The surface this nanobody covers runs from a largely hydrophobic N-terminal helix across neighboring strands and loops dotted with acidic side chains. It belongs to Gin, an inhibitor of sigma-G from Bacillales.

Target sequence: MTSIIDRMISINNYKNKVKWCVICDQGWVEILKEAKSNKLILCCSECESTWEHPNYVHNAEKASSTDELLVEPDDDEIKHWEKYIIER

Starting nanobody: QVQLVETGGGLVQAGGSLRLSCAASGNIFSNLSLGWYRQAPGKQRELVAAISRTGITLYADSVQGRFTISRDNAKNAVYLQMNSLTPEDTAVYFCNAELLVYRLGGYILDYWGQGTQVTVSS

The predicted pose of the binder on its target:
């Protein structure tokens, strides 16, 4: 049974990319949201290192981790961080 | 964890209408894509209608124009308005929710209700 997400729209590759990851050098740090708390978080697409704010994503010493479910935020939820997004 | 509970099923005469409701638990409802599936005895479960996080809808050809899916994020609910019912619509109707998770390269979690019977008599 094909999923609703797969049937309705291609899961777009739109990702709110902020910086190439300084930890793993393999992926993009993206703006995501913790599903339970609705808190915004920065997370590398490959190594899943996290940061609390876009200002810190260049700093490996401020990187952390999480085991929370991460989901795509709405455009309204990230409006105050739009200036950090690299259009690709 | 999301739990889904369907209500609104029952017996209705052909040409009639029913409105199904599905209540979802938890605080992640706005992140879900939602759908209604149905399964008649001896048949495979089939998608009837779906609605994305942003309100984009999809309908099976057999129900297009007769059924309307909607969501109310404030009430954590998804609905299926079923009009012009025929005996061929008789089935157990299931609420389904999907969550796209951005972990481990991306995956989909799905959740199912227990189903509600809809019976359309001629």
């Amino acid at each position: 049974m094909t999923s609703i997400i797969d049937r309705m729209i291609s899961i777009n590759n739109y990702k709110n990319k902020v910086k190439w990851c300084v930890i793993c050098d393999q992926g993009w740090v993206e703006i995501l949201k913790e599903a339970k708390s609705n808190k915004l978080i920065l997370c590398c697409s490959e190594c899943e290192s996290t940061w609390e704010h876009p200002n810190y994503v260049h700093n490996a010493e401020k990187a952390s981790s999480t085991d929370e479910l991460l989901v795509e935020p709405d455009d309204d939820e990230i409006k105050h961080w739009e200036k950090y997004i690299i259009e690709r | 964890q999301v739990q889904l509970v369907e209500t609104g099923g029952g017996l209705v005469q052909a040409g009639g209408s029913l409105r199904l409701s599905c209540a979802a638990s938890g605080n992640i409802f706005s992140n879900l894509s939602l759908g209604w599936y149905r399964q008649a005895p001896g048949k495979q479960r089939e998608l009837v209608a779906a609605i994305s996080r942003t309100g984009i809808t999809l309908y099976a050809d057999s129900v297009q124009g007769r059924f309307t899916i909607s969501r109310d994020n404030a009430k954590n609910a998804v609905y299926l308005q079923m009009n012009s019912l025929t005996p061929e619509d008789t089935a157990v109707y299931f609420c389904n929710a999907e969550l796209l998770v951005y972990r481990l390269g991306g995956y989909i979690l799905d959740y199912w209700g227990q189903g509600t019977q809809v019976t359309v008599s001629s």

Numbering is sequential along each chain rather than by an antibody scheme. All structures and binding effects here are computed, not measured.

## Design 1: Y102V

What happens when Y102V shrinks an aromatic residue in CDR3? The design is predicted to bind more tightly and becomes the current lead. Val102 gives up a hydrogen bond to Gin's Glu72 and packing against Leu70, but keeps the backbone pairing with Leu70 and still touches Leu32, Val71 and Glu72. In CDR1, Asn31 gains hydrogen bonds to the target's Asn38 and Ala35 backbone, so the smaller residue may let the nanobody settle differently.

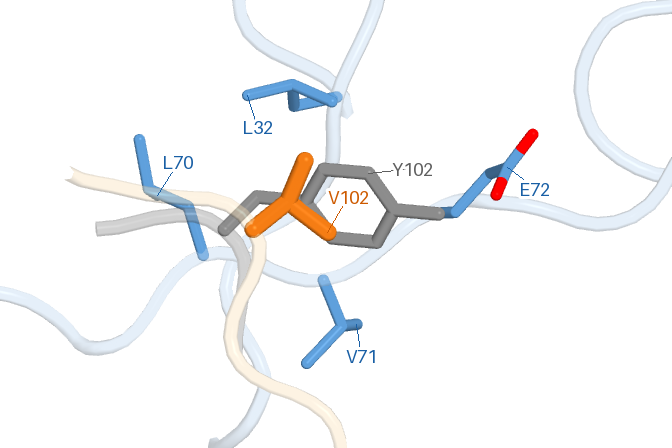
Y102V, with the old side chain gray, the new one orange, and target residues Leu32, Leu70, Val71 and Glu72 blue. Throughout, dashed lines are the polar contacts of just the one model drawn; some don't hold up in repeat predictions, and the text doesn't count them.

## Design 2: G106R

How does G106R, a long cationic side chain in CDR3, fare? It is predicted to improve binding and is kept. Glycine makes no lasting contact, whereas Arg106 forms salt bridges with Gin's Glu30 and Glu72, hydrogen-bonds to the Asn12 and Asn13 backbone, and lies against Ile11 and Tyr14. Reaching this acidic patch probably outweighs the contacts that binder residues Val102 and Arg103 lose.

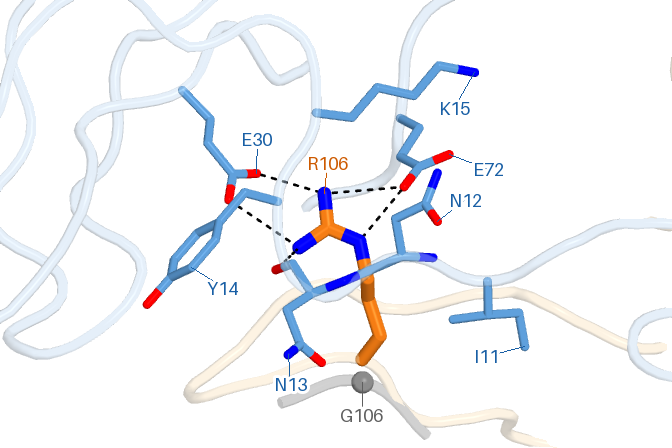
G106R with target residues Ile11, Asn13, Tyr14, Glu30 and Glu72.

## Design 3: S33D

What does S33D, a negative charge in CDR1, do? The calculation disfavors it, and the current lead stands. Both side chains touch Gin's Ile5, a hydrophobic neighbor that probably suits a carboxylate poorly. The binder's Leu104 also loses its backbone hydrogen bond to the target's Glu48.

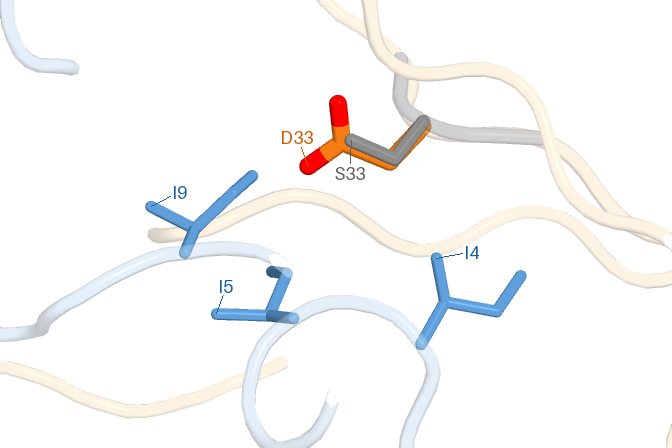
S33D with target residues Ile4, Ile5 and Ile9.

## Design 4: L58G

What follows when L58G removes a CDR2 side chain? The design is predicted to bind much more weakly and is dropped. Leucine rests against Met8 of the target helix, which glycine hardly reaches, and framework contacts with Gin's Met1 also disappear. Lost hydrophobic packing is a likely cause.

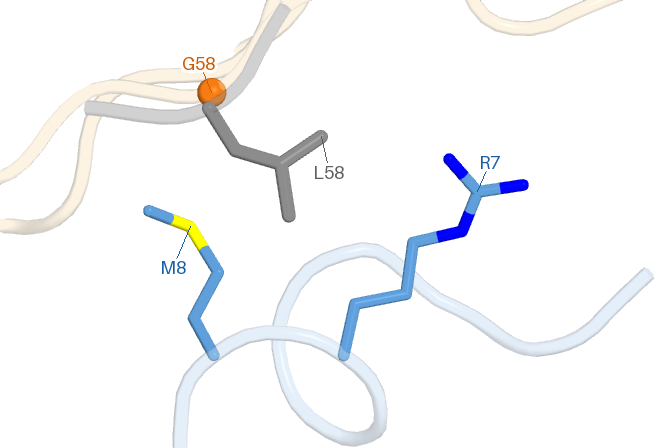
L58G with target residues Arg7 and Met8.

## Design 5: I28V and R103P

How do I28V in CDR1 and R103P in CDR3 perform together? They make a far poorer predicted binder, and neither is kept. Val28 preserves the contacts with Gin's Ala35 and Lys36. Pro103 gains packing against the target's Leu32, Cys43 and Leu70 but loses arginine's salt bridge to Glu48 and hydrogen bond to the Thr66 backbone. That trade may be costly, though neither change is tested alone.

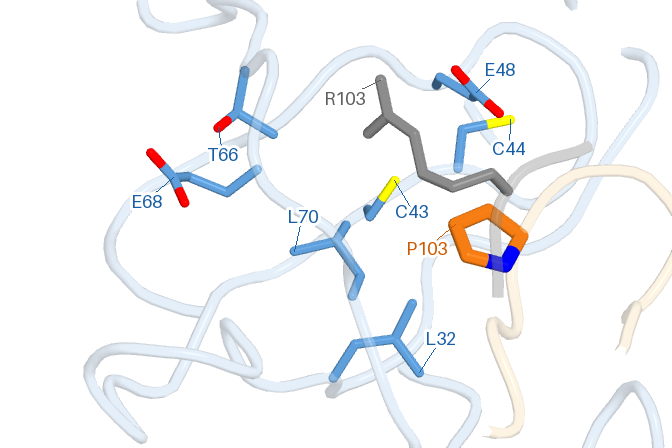
R103P with target residues Leu32, Cys43, Glu48, Thr66 and Leu70.

## Design 6: N27Q

Does lengthening a CDR1 amide with N27Q matter? Predicted binding is about the same, so Asn27 stays. Either amide lies against Gin's Lys36, and the extra length finds no new partner.

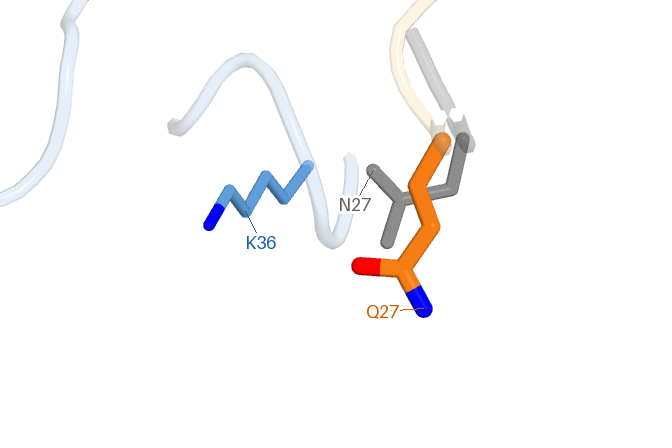
N27Q with target residue Lys36.

## Design 7: I108M

What comes of I108M, which puts an unbranched hydrophobic residue in CDR3? It is predicted to impair binding and is set aside. Both residues touch Gin's Ile5, and the binder's Leu100 even gains contact with the target's Ile11. The contacts do not explain the decline.

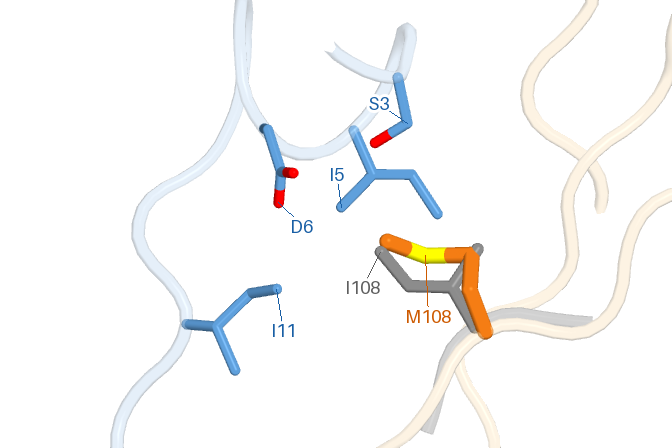
I108M with target residues Ser3, Ile5, Asp6 and Ile11.

## Design 8: S33P and R53K

What if S33P in CDR1 accompanies R53K in CDR2? The calculation strongly disfavors the pair, which is discarded. In the current lead, Ser33 touches Gin's Ile5 and Arg53 pairs with Gin's Asp74, but this design cannot be placed reliably on the target. Proline may distort the backbone, although the effects of the changes are not separated.

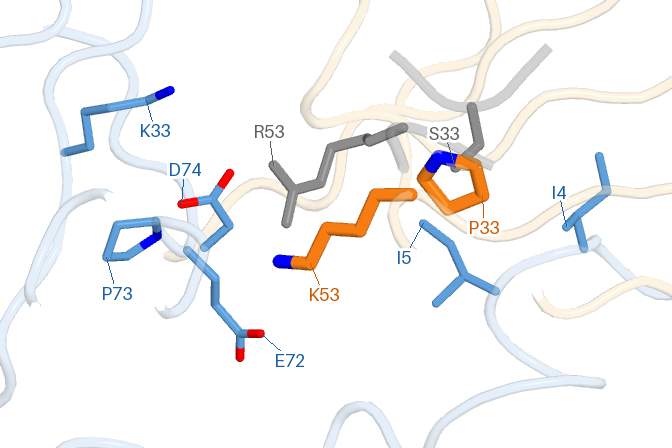
S33P and R53K with target residues Ile4, Ile5, Lys33 and Asp74.

## Design 9: R53H

How does R53H in CDR2 compare? The prediction hardly moves, and the current lead is retained. Histidine replaces the salt bridge to Gin's Asp74 with a hydrogen bond, while removing a positive charge near Gin's Lys33. Lost attraction and relieved repulsion may roughly cancel.

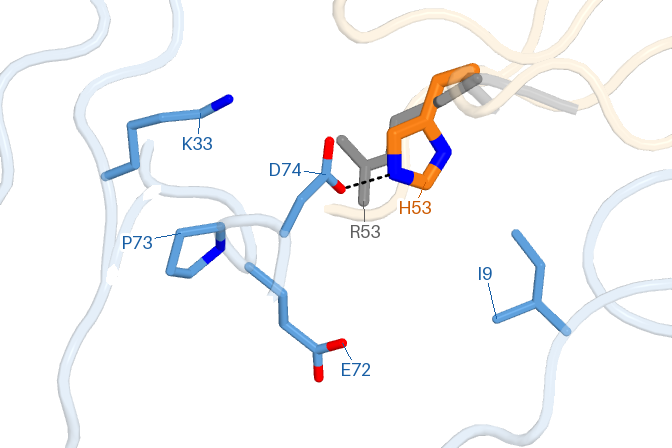
R53H with target residues Lys33, Glu72 and Asp74.

## Design 10: V102Y

What happens when V102Y restores the original CDR3 tyrosine? The design is predicted to bind far more weakly, so Val102 stays. Valine fits against Gin's Leu32 and Val71, while the tyrosine version yields no trustworthy complex. The starting nanobody accommodates this ring, so it may conflict with the added Arg106, which also engages the target's Glu72.

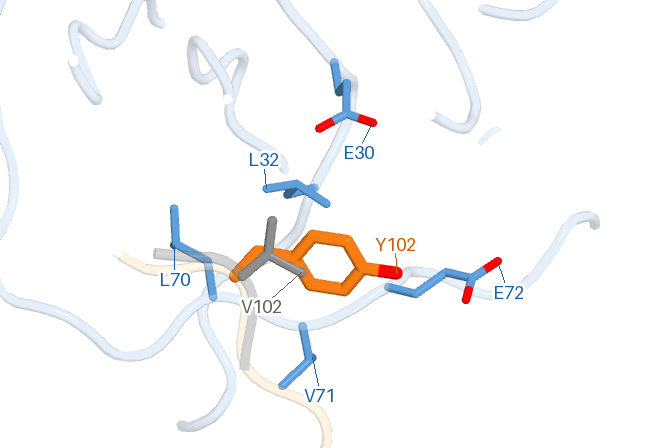
V102Y with target residues Glu30, Leu32, Leu70, Val71 and Glu72.

## Design 11: I56M

What is the effect of I56M in CDR2? Modelled binding is essentially unchanged, and the change is not adopted. Methionine only grazes Gin's Met8, where isoleucine makes closer contact. New packing by the binder's Ser52 and Leu100 may compensate.

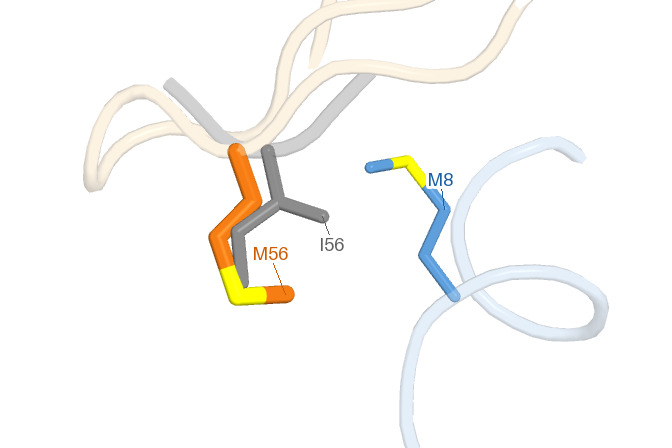
I56M with target residue Met8.

## Design 12: E98M

How does E98M, removing a charge from CDR3, turn out? It gives a much poorer predicted binder and is rejected. Glu98 hydrogen-bonds to the backbone of Gin's Ile4 and Ile5, apparently capping the exposed amide groups at the start of the helix. Methionine cannot provide such a cap, which may be why no reliable binding arrangement emerges.

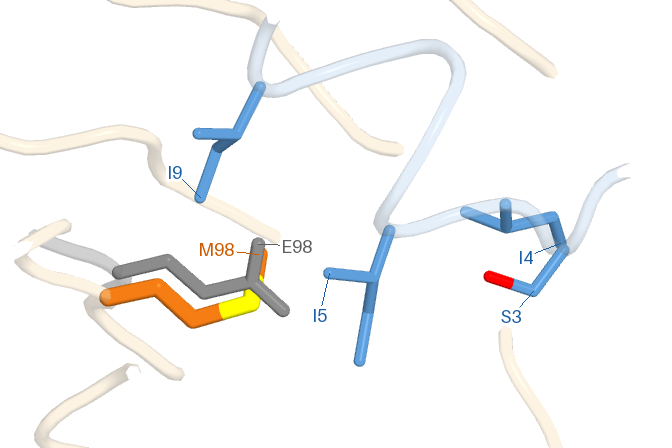
E98M with target residues Ser3, Ile4, Ile5 and Ile9.

## Design 13: R53K and L104R

What if R53K in CDR2 accompanies L104R in CDR3? The calculation favors this pair, and both enter the current lead. Lys53 remains near Gin's Lys33, keeps the Asp74 salt bridge and adds a hydrogen bond to the Glu72 backbone. Arg104 retains leucine's contacts with the target's Glu46 and Glu48 and adds a hydrogen bond to the Glu46 backbone. Its charge plausibly suits these acidic neighbors, but either change could supply the gain.

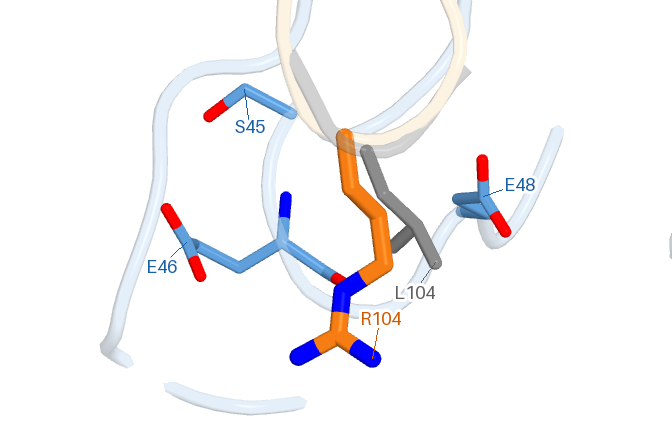
L104R with target residues Ser45, Glu46 and Glu48.

## Design 14: S33Y

What does an aromatic ring in CDR1, through S33Y, do? The design is predicted to bind more tightly and takes over as the current lead. Serine only brushes the target helix here, while tyrosine lies against its Ile4, Ile5 and Met8. The ring probably fills spare hydrophobic space, even as binder residues Ser52 and Ile56 lose their packing against Met8.

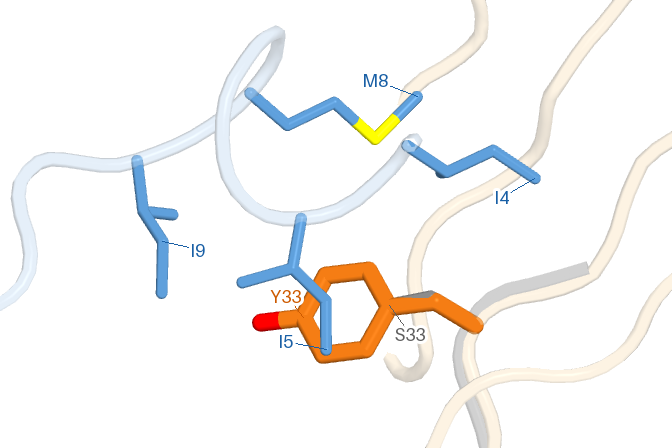
S33Y with target residues Ile4, Ile5, Met8 and Ile9.

## Design 15: Y33N

How does Y33N, a small amide at the same position, compare? It is predicted to impair binding severely, so Tyr33 remains. Asparagine touches Gin's Ile5 but loses Ile4 and Met8, supporting the idea that broad coverage of the helix matters.

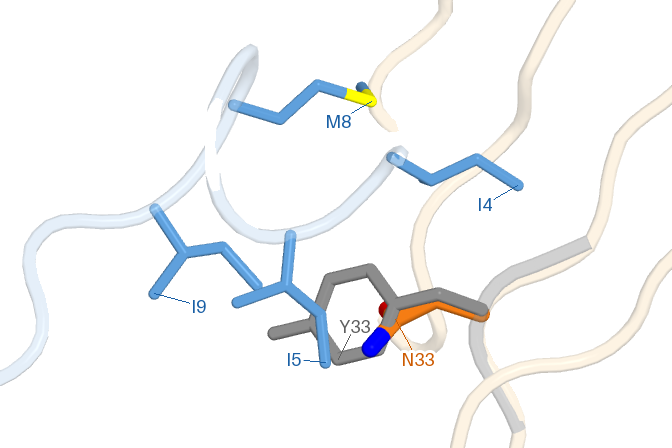
Y33N with target residues Ile4, Ile5, Met8 and Ile9.

## Design 16: E98V

What results from E98V, a branched hydrophobic residue in CDR3? Predicted binding is far weaker, and Glu98 stays. Valine touches Gin's Ile4, Ile5 and Ile9, but glutamate's hydrogen bonds to the helix backbone vanish. Although framework Tyr37 now bonds to that backbone, it apparently cannot replace the cap.

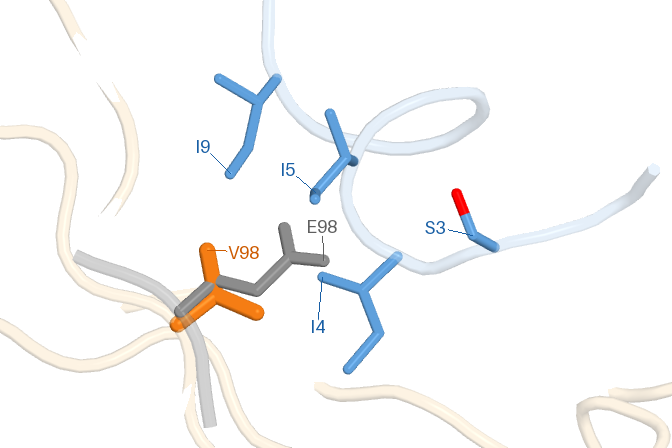
E98V with target residues Ser3, Ile4, Ile5 and Ile9.

## Design 17: G35F and S52T

What happens when G35F and S52T add bulk to CDR1 and CDR2? The calculation strongly disfavors the combination, and it is dropped. Phe35 and Thr52 press against Gin's Ile4 and Met8, respectively, which their predecessors scarcely reach. The binder's Tyr33 loses both of those partners, suggesting crowding, though neither change can be singled out.

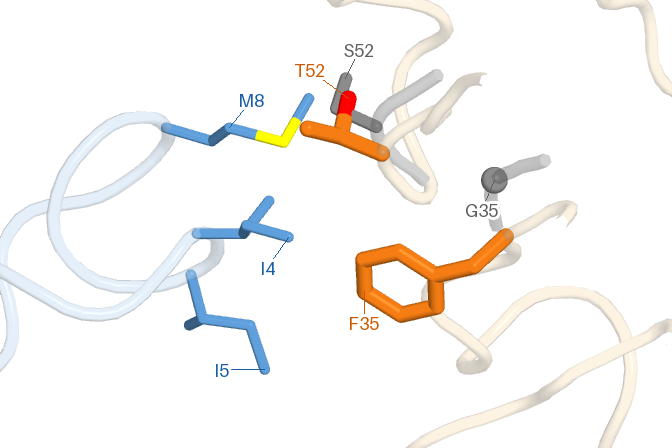
G35F and S52T with target residues Ile4, Ile5 and Met8.

## What Gin wants from a binder

Design 14 is the best overall and a far better predicted binder than the start, with a confidently modelled interface. It carries S33Y, R53K, Y102V, L104R and G106R.

Final sequence: QVQLVETGGGLVQAGGSLRLSCAASGNIFSNLYLGWYRQAPGKQRELVAAISKTGITLYADSVQGRFTISRDNAKNAVYLQMNSLTPEDTAVYFCNAELLVVRRGRYILDYWGQGTQVTVSS

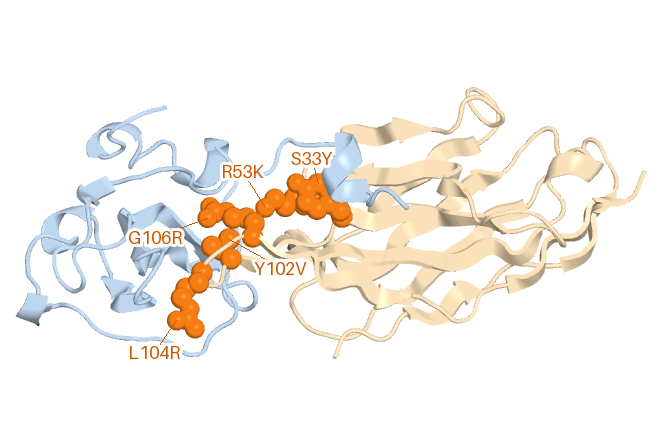
The final complex, with the target pale blue, the binder pale orange and side chains that differ from the start as orange spheres.

At Gin's helix, the predictions favor a binder with Glu98 capping the backbone and Tyr33 covering the hydrophobic face. They also prefer leucine to glycine at 58 and isoleucine to methionine at 108. Across the strands and loops, they favor a compact Val102 and positive side chains facing the target's acids: Arg106 at Glu30 and Glu72 and, as a pair, Lys53 at Asp74 and Arg104 beside Glu46 and Glu48.

The changes N27Q, R53H and I56M appear neutral. The predictions argue against hydrophobic replacements for Glu98, aspartate or asparagine at binder position 33, and tyrosine at 102. They also disfavor the combinations that put proline at 33 or 103, or add bulk at both 35 and 52.